Researcher: The target is the small ribosomal subunit protein bS6 from Clostridia: MRKYECLYIIDAELEEDAIQAEVDKYAQLLEKHECEEVSIDAWGKRRLAYEIRKKREGYYVLMEYNGPADFVSELERLMGIDEKVMKYLVTKKEK

The starting design is a 90-residue minibinder: SSSDSDDSDRKKRFIRLDLRMMQQEVEEYIREAGDDGDSEEIREKIIEQIREALRELEAAVEDDGIDVDEVAEELAKAFNEFLRKLEEAR

Predicted starting complex, target first:
């Protein structure tokens, strides 16, 4: 079990109900994979500070959790095929 | 310890993670653009320079004496300049 951070960006053009459903989807996914010490911080709709590939806005969600290393590949796979998730990043916390 | 201080700490954390996400985006963009052998060494050298710059900016974001918005602006300039060079190399 290791500590991870997952920042992901939901399509800000979705309605609030759809955005909340995405947040709930991944929160439930962490619970199903027996992740512990789960913290979810939904920053909300934000403009990107920088113009990378013409992206201007997204709905930012930060998840922190303690979980098995082999779950990271599954989380990344699911976010990668989810057309409502614009970008995601999973990093391993050193401490 | 005021709520203004808490907002500053949250802003620093947010910018730190955004910088790491931008690093990932640039690395993916380079992988998609460069798959031949002639350009690969140049791209790897550029990736290393970007990784080093991002590590320095991330460390600066952790420093309480640094203007976080100023760090973010410098990073944006570096990324946009790098992307422009990469598009010219296509």
């Amino acid at each position: 079990m290791r500590k991870y951070e997952c920042l992901y960006i939901i399509d800000a053009e979705l309605e609030e109900d759809a955005i909340q459903a995405e947040v709930d989807k991944y929160a439930q996914l962490l619970e199903k994979h027996e992740c512990e010490e789960v913290s979810i911080d939904a920053w909300g709709k934000r403009r990107l500070a920088y113009e990378i590939r013409k992206k201007r806005e997204g709905y930012y969600v930060l998840m922190e959790y303690n979980g098995p290393a082999d779950f990271v590949s599954e989380l990344e796979r699911l976010m990668g095929i989810d057309e409502k998730v614009m970008k995601y990043l999973v990093t391993k916390k050193e401490k | 310890s005021s709520s203004d201080s808490d907002d500053s700490d949250r802003k620093k954390r947010f910018i730190r993670l955004d910088l790491r996400m931008m690093q990932q985006e640039v690395e993916e963009y380079i992988r998609e653009a460069g798959d031949d052998g002639d350009s690969e060494e140049i791209r790897e050298k550029i990736i290393e320079q970007i990784r080093e710059a991002l590590r320095e900016l991330e460390a600066a974001v952790e420093d309480d004496g640094i203007d976080v918005d100023e760090v973010a602006e410098e990073l944006a300039k570096a990324f946009n300049e790098f992307l422009r060079k990469l598009e010219e190399a296509r």

Modeller: All structures and binding outcomes here are computed predictions, untested by experiment.

Researcher: The first mutant changes the binder's arginine 10 to glutamine, glutamate 28 to lysine and tyrosine 29 to leucine, all in helix 1. Arg10 rests against target Trp43 and forms a salt bridge with target Asp41, Glu28 pairs with target Lys87, and Tyr29 has no consistent contact. Is this harmful or helpful?

Modeller: Harmful, the prediction suggests. The mutant cannot be placed reliably on the target, perhaps because it gives up complementary charges. The starting design remains the template.

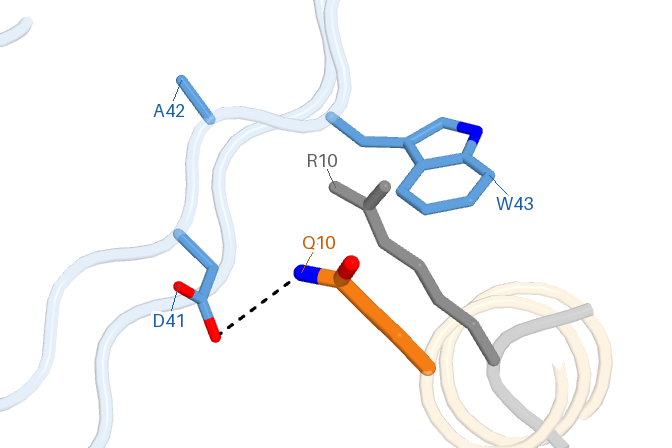
Arginine 10 to glutamine near target Asp41 and Trp43, with the old side chain gray, the new one orange and target residues blue. Here and below, any dashes link polar atoms that lie close in one sampled model; the description keeps to bonds found in a majority of the models.

Researcher: Take aspartate 18 to leucine and valine 26 to methionine in helix 1, with alanine 59 to aspartate in helix 2. Only Asp18 has a steady partner, target Tyr60. Would these strengthen the grip?

Modeller: Yes, predicted binding strengthens, and this becomes the template. Leu18 also lies against target Tyr60, while the other new residues make no lasting contact. Leucine probably suits the aromatic ring better than a carboxylate, though its effect is not isolated.

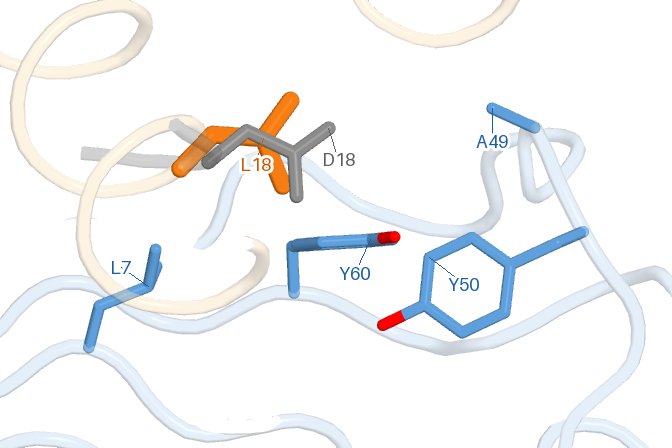
Aspartate 18 to leucine near target Leu7, Tyr50 and Tyr60.

Researcher: Which way does affinity move with glutamate 25 to phenylalanine, glutamate 28 to tyrosine and aspartate 69 to glutamate? Both original glutamates pair with target Lys87, Glu25 also meets target Tyr50, and Asp69 in helix 3 grazes target Arg47.

Modeller: Downward, by prediction, with no dependable bound arrangement. A likely reason is that aromatic rings cannot replace the salt bridges to the target's lysine.

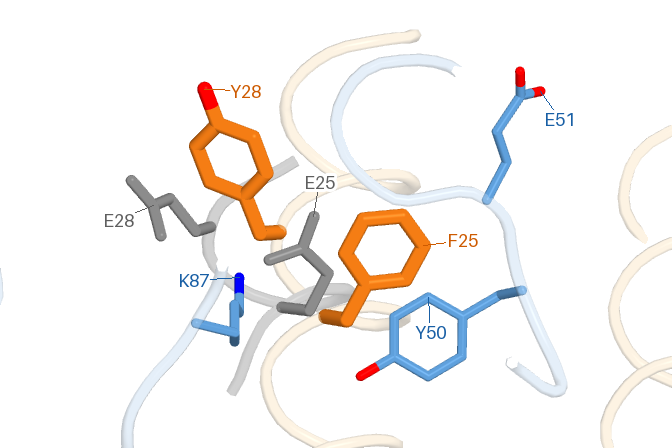
Glutamate 25 to phenylalanine and glutamate 28 to tyrosine near target Tyr50 and Lys87.

Researcher: Binder Arg10 and Glu28 pair with target Asp41 and Lys87, while binder Arg13 touches target Leu62 and pairs with target Glu5 and Glu64. Predict how arginine 10 to tyrosine, arginine 13 to glutamate and glutamate 28 to arginine affect complex formation.

Modeller: It is predicted to be strongly disfavoured, and the new contacts are uncertain. The charge reversals would put acid beside acid and base beside base, plausibly turning attraction into repulsion.

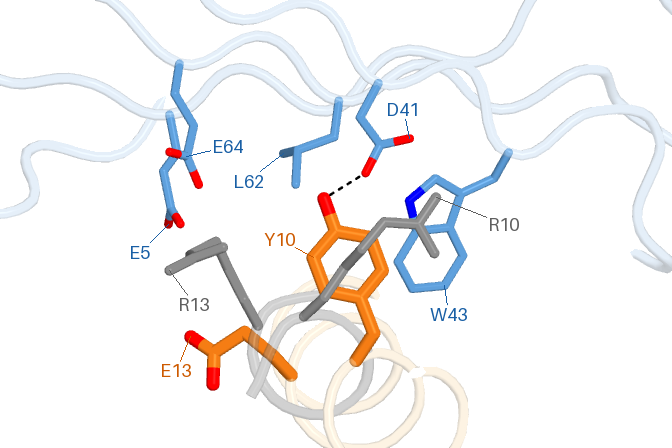
Arginine 13 to glutamate and arginine 10 to tyrosine near target Glu5, Asp41, Trp43 and Glu64.

Researcher: Does the binder attach better after lysine 11 to arginine, arginine 13 to lysine and glutamine 24 to aspartate? Lys11 leans on target Trp43, Arg13 bridges those target glutamates, and Gln24 brushes target Tyr88 and Leu89.

Modeller: No, modelled attachment is about as before, so the template stays. Arg11 keeps target Trp43, Lys13 pairs with target Glu64 but not Glu5, and Asp24 skims target Leu89. Retaining the positive charges may explain the tolerance.

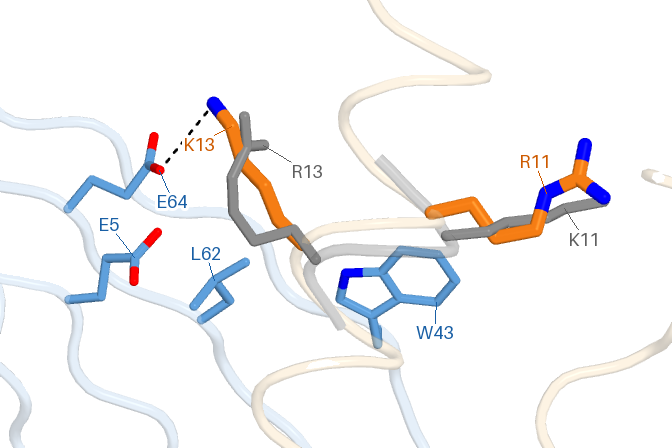
Arginine 13 to lysine and lysine 11 to arginine near target Glu5, Trp43 and Glu64.

Researcher: Is the binder worse after arginine 10 to alanine, phenylalanine 14 to glutamate and alanine 72 to phenylalanine? Arg10 holds target Asp41 and Trp43, Phe14 nestles among target Leu7, Trp43, Arg46 and Tyr60, and Ala72 in helix 3 grazes target Ala49.

Modeller: Yes, it is expected to bind worse, and no clear docking emerges. Putting a carboxylate into Phe14's largely hydrophobic surroundings is probably costly, although the other mutations may contribute.

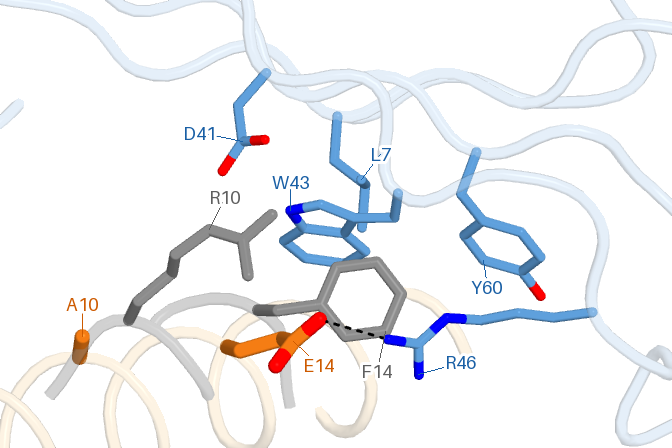
Phenylalanine 14 to glutamate and arginine 10 to alanine near target Leu7, Asp41, Trp43 and Tyr60.

Researcher: Binder Met21 sits among target Leu7, Ile9, Lys87, Tyr88 and Leu89, while binder Arg13 and Glu25 make their salt bridges. Is changing arginine 13 to glutamine, methionine 21 to lysine and glutamate 25 to glutamine harmful or helpful?

Modeller: Very harmful in the prediction, which gives no trustworthy placement. Lys21 would bring charge into a greasy patch near target Lys87, and neutral glutamines cannot form salt bridges. Both effects could matter.

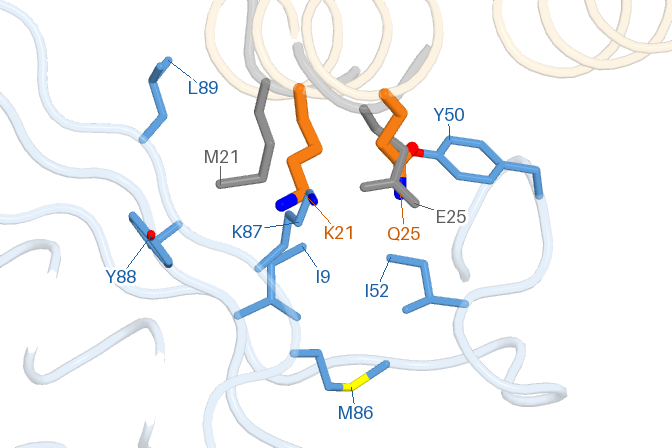
Methionine 21 to lysine and glutamate 25 to glutamine, overlaid on the template's pose near target Ile9, Tyr50 and Lys87.

Researcher: Would arginine 10 to isoleucine and arginine 16 to asparagine strengthen the grip? These helix 1 arginines pair with target Asp41 and Glu5, respectively.

Modeller: No, the computed grip weakens and the binder's position becomes uncertain. Those acidic target residues seem to prefer positive partners.

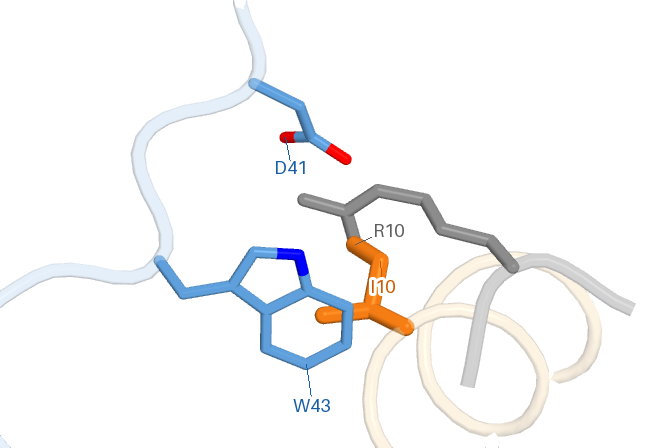
Arginine 10 to isoleucine, overlaid on the template's pose near target Asp41 and Trp43.

Researcher: Where does affinity go with phenylalanine 14 to leucine, leucine 17 to tyrosine and alanine 72 to serine? Phe14 meets target Trp43 and Tyr60, Leu17 touches target Glu5, Leu7 and Leu62, and Ala72 just reaches target Ala49.

Modeller: Predicted affinity falls, without a convincing bound structure. Leucine may fill the space at 14 less well, while tyrosine may crowd position 17.

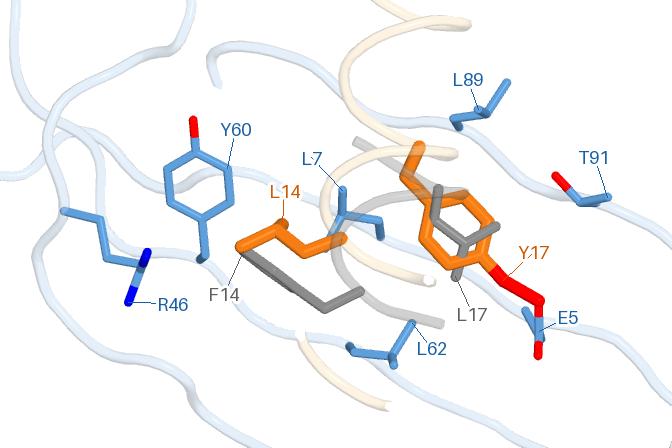
Leucine 17 to tyrosine and phenylalanine 14 to leucine near target Leu7, Tyr60 and Leu62.

Researcher: Predict complex formation after leucine 17 to alanine, glutamate 56 to valine and aspartate 64 to leucine. Leu17 lies on the target's strands, while the two acids in helix 2 have no regular partners.

Modeller: It is predicted to be favoured, making this the template. The binder shifts: Ala17 touches target Leu7 and Leu62, Val56 meets target Arg47 and Ala49, and Leu64 reaches target Trp43. Binder Arg20 replaces Arg16 in pairing with target Glu5, Leu18 gains target Leu7, and Glu25 hydrogen-bonds to target Tyr50, which binder Met22 leaves. A smaller residue at 17 may let helix 1 resettle as the new hydrophobic side chains engage helix 2.

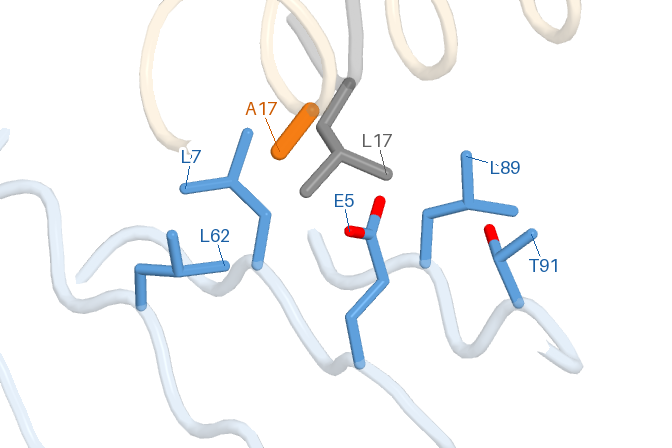
Leucine 17 to alanine near target Glu5, Leu7 and Leu62.

Researcher: Does it attach better with lysine 11 to alanine, tyrosine 29 to arginine and leucine 75 to isoleucine? Lys11 rests on target Trp43, while Tyr29 and helix 3's Leu75 lack stable target contacts.

Modeller: Yes, modelled attachment improves, and all three carry forward. Ala11 still touches target Trp43, so a long side chain seems unnecessary there. Arg29 grazes target Tyr50, binder Met26 settles against that ring, and binder Glu52 pairs with target Arg47. The benefit may be partly indirect.

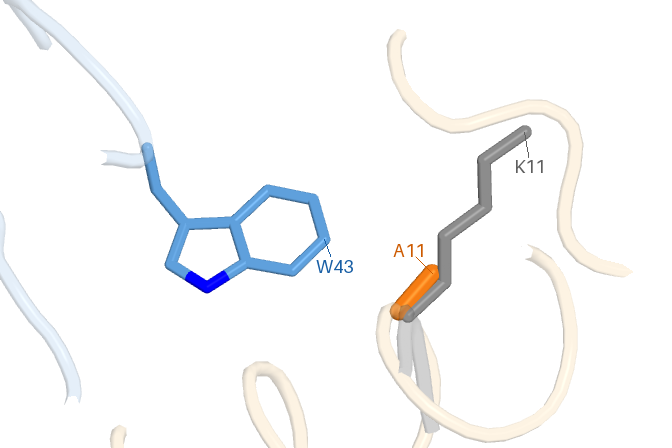
Lysine 11 to alanine beside target Trp43.

Researcher: Is it worse than the template after methionine 22 to isoleucine and alanine 60 to leucine? Met22 only skims Ala49 in a target loop, and Ala60 in helix 2 scarcely reaches target Arg46.

Modeller: No, it is predicted to bind far better and becomes the template. Ile22 and Leu60 now pack against those same partners, and binder Ala53 joins in at target Ala49. Closer nonpolar packing apparently outweighs the losses: binder Phe14 and Asp63 let go of target Arg46, and binder Glu52 of target Arg47.

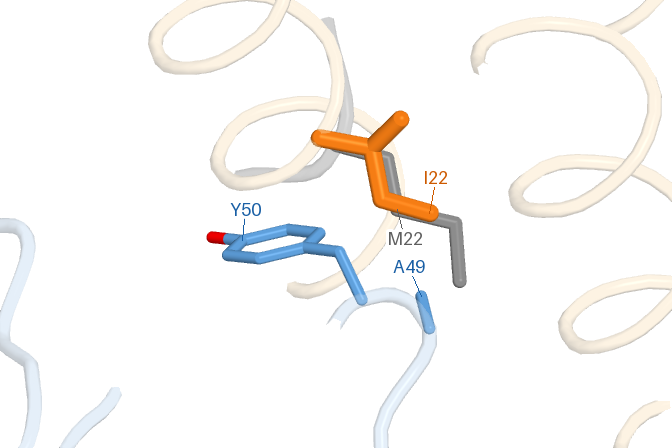
Methionine 22 to isoleucine near target Ala49 and Tyr50.

Researcher: Are arginine 20 to glutamate, glutamine 24 to methionine and glutamate 25 to isoleucine harmful or helpful? Arg20 pairs with target Glu5, Gln24 brushes target Leu89, and Glu25 holds target Tyr50 and Lys87.

Modeller: Very harmful, as computed. Met24 packs against target Lys87 and Leu89, Ile25 against target Tyr50 and Lys87, and binder Glu28 pairs with that lysine. Glu20 hydrogen-bonds to target Thr91 but sits near the negative target Glu5. The added contacts probably cannot offset that repulsion and the broken salt bridges.

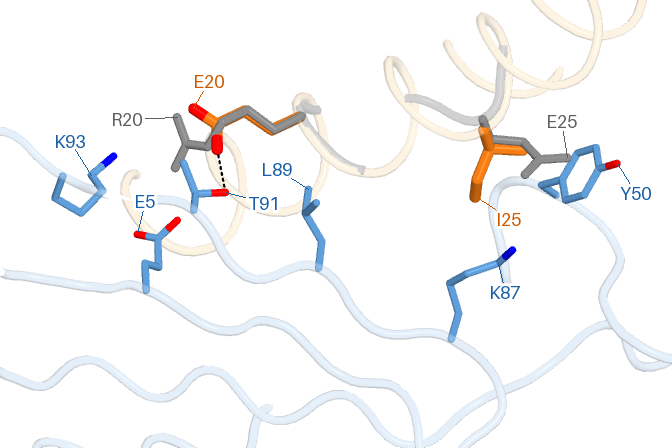
Arginine 20 to glutamate and glutamate 25 to isoleucine near target Glu5, Tyr50, Lys87 and Thr91.

Researcher: Would phenylalanine 14 to tyrosine, leucine 18 to valine and isoleucine 22 to valine tighten the grip? Phe14 and Leu18 share target Leu7 and Tyr60, Phe14 also meets target Trp43, and Ile22 covers target Ala49.

Modeller: No, the predicted grip loosens. Tyr14 and Val18 keep the same partners, and Val22 switches to target Tyr50. The contacts alone do not explain the decline, though shorter valines might pack less snugly.

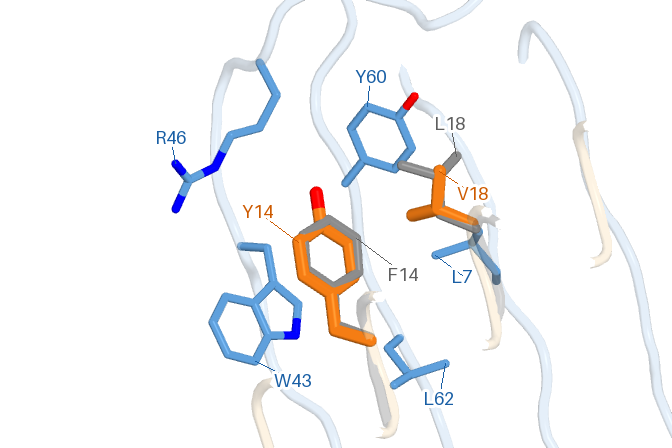
Phenylalanine 14 to tyrosine and leucine 18 to valine near target Leu7, Trp43 and Tyr60.

Researcher: Which direction does affinity take with phenylalanine 14 to valine, arginine 20 to serine and glutamate 25 to valine? Phe14 occupies its hydrophobic patch, and the others pair with target Glu5 and Lys87.

Modeller: Sharply downward in the prediction, leaving no credible binding geometry. Losing the ring and both charges probably removes support along much of helix 1.

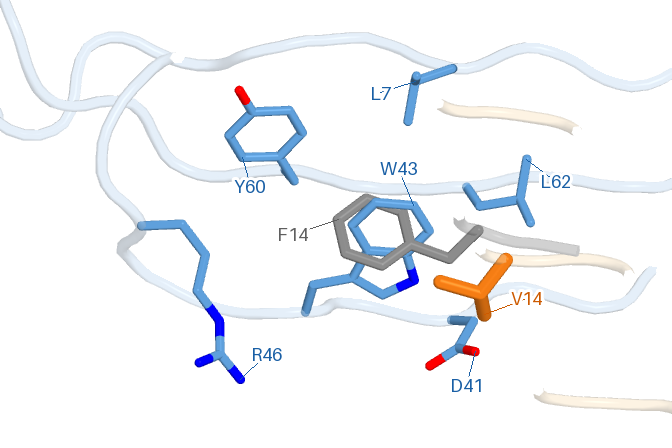
Phenylalanine 14 to valine near target Leu7, Trp43 and Tyr60.

Researcher: Predict complex formation with glutamate 25 to glutamine, arginine 55 to glutamine and leucine 60 to tyrosine. Glu25 engages target Tyr50 and Lys87, Arg55 in helix 2 has no steady partner, and Leu60 lies along target Arg46.

Modeller: It is predicted to be disfavoured. Gln25 keeps target Tyr50 but offers target Lys87 only a hydrogen bond. Binder Tyr60 retains target Arg46 and hydrogen-bonds to the backbone of target Arg47, which binder Val56 loses. Binder Phe14 and Ile22 gain target Arg46 and Tyr50, respectively, yet the missing salt bridge or the bulkier ring may cost more.

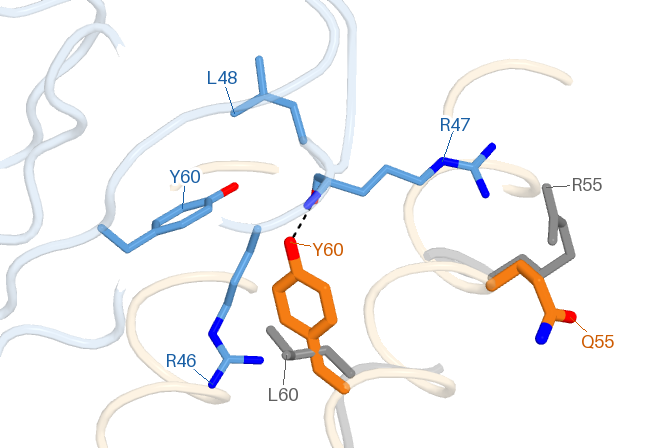
Leucine 60 to tyrosine and arginine 55 to glutamine near target Arg46 and Arg47.

Researcher: Is attachment better after alanine 17 to lysine, arginine 20 to histidine and methionine 21 to tyrosine? Ala17 touches target Leu7, Arg20 pairs with target Glu5, and Met21 fills the patch around target Ile9 and Leu89.

Modeller: No, it is expected to attach far less well, and its placement is unresolved. Larger residues at 17 and 21 may crowd the target's strands, while mostly neutral histidine is a poor substitute for arginine.

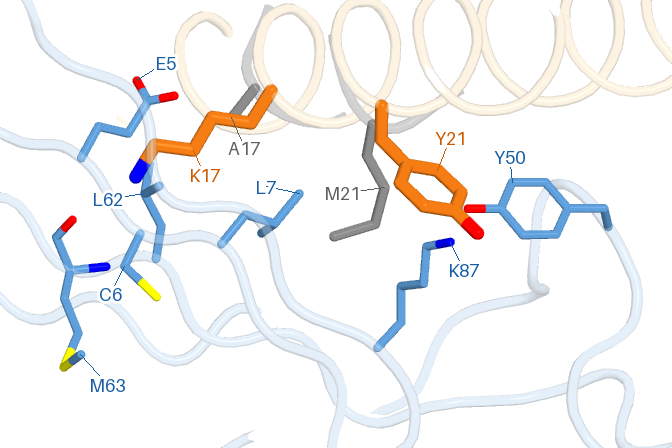
Methionine 21 to tyrosine and alanine 17 to lysine, overlaid on the template's pose near target Glu5, Leu7 and Lys87.

Researcher: Does it bind worse with glutamate 32 to alanine in helix 1 and aspartate 67 to arginine in a loop? Neither original residue consistently touches the target.

Modeller: No, predicted binding is about the same, presumably because the replacements also stay outside the interface. The template is unchanged.

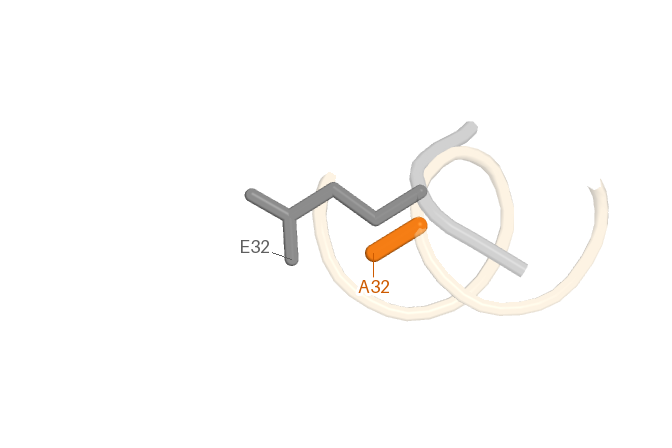
Glutamate 32 to alanine, with no target residue close enough to draw.

Researcher: Which design comes out best overall?

Modeller: The template that gains Ile22 and Leu60, predicted to bind far better than the start. It also carries Ala11, Ala17, Leu18, Met26, Arg29, Val56, Asp59, Leu64 and Ile75: SSSDSDDSDRAKRFIRALLRMIQQEMEERIREAGDDGDSEEIREKIIEQIREALRVLEDLVEDLGIDVDEVAEEIAKAFNEFLRKLEEAR

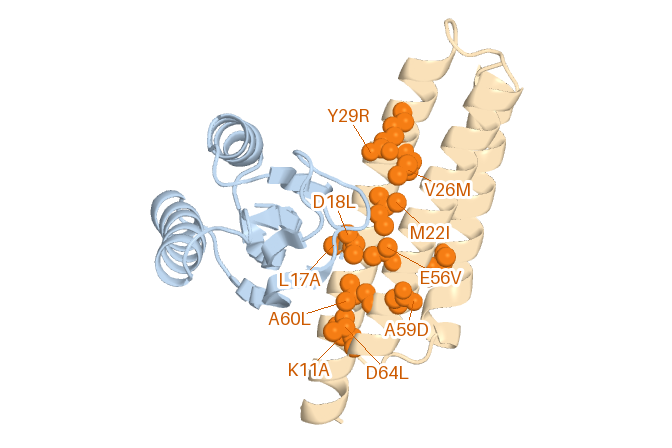
The final complex, with the target pale blue, the binder pale orange and side chains that differ from the start as orange spheres.

Researcher: What does this target want from a binder?

Modeller: The predictions favour a hydrophobic stripe on helix 1: Phe14 and Leu18 over target Leu7 and Tyr60, flexible Met21 by target Ile9 and Leu89, Ile22 and Met26 at target Ala49 and Tyr50, and small residues at 11 and 17. They also favour aliphatic side chains at 56, 60 and 64 in helix 2, against target Arg47, Arg46 and Trp43.

Around that core, they favour positive binder residues at 10, 13 and 20, near target Asp41, Glu64 and Glu5, and glutamate at 25 for target Lys87. Because the mutations come in groups, individual preferences remain inferences. The predictions argue against removing or reversing those charges, putting charge at 14 or 21, shrinking 14, 18 or 22, and placing bulky residues at 17.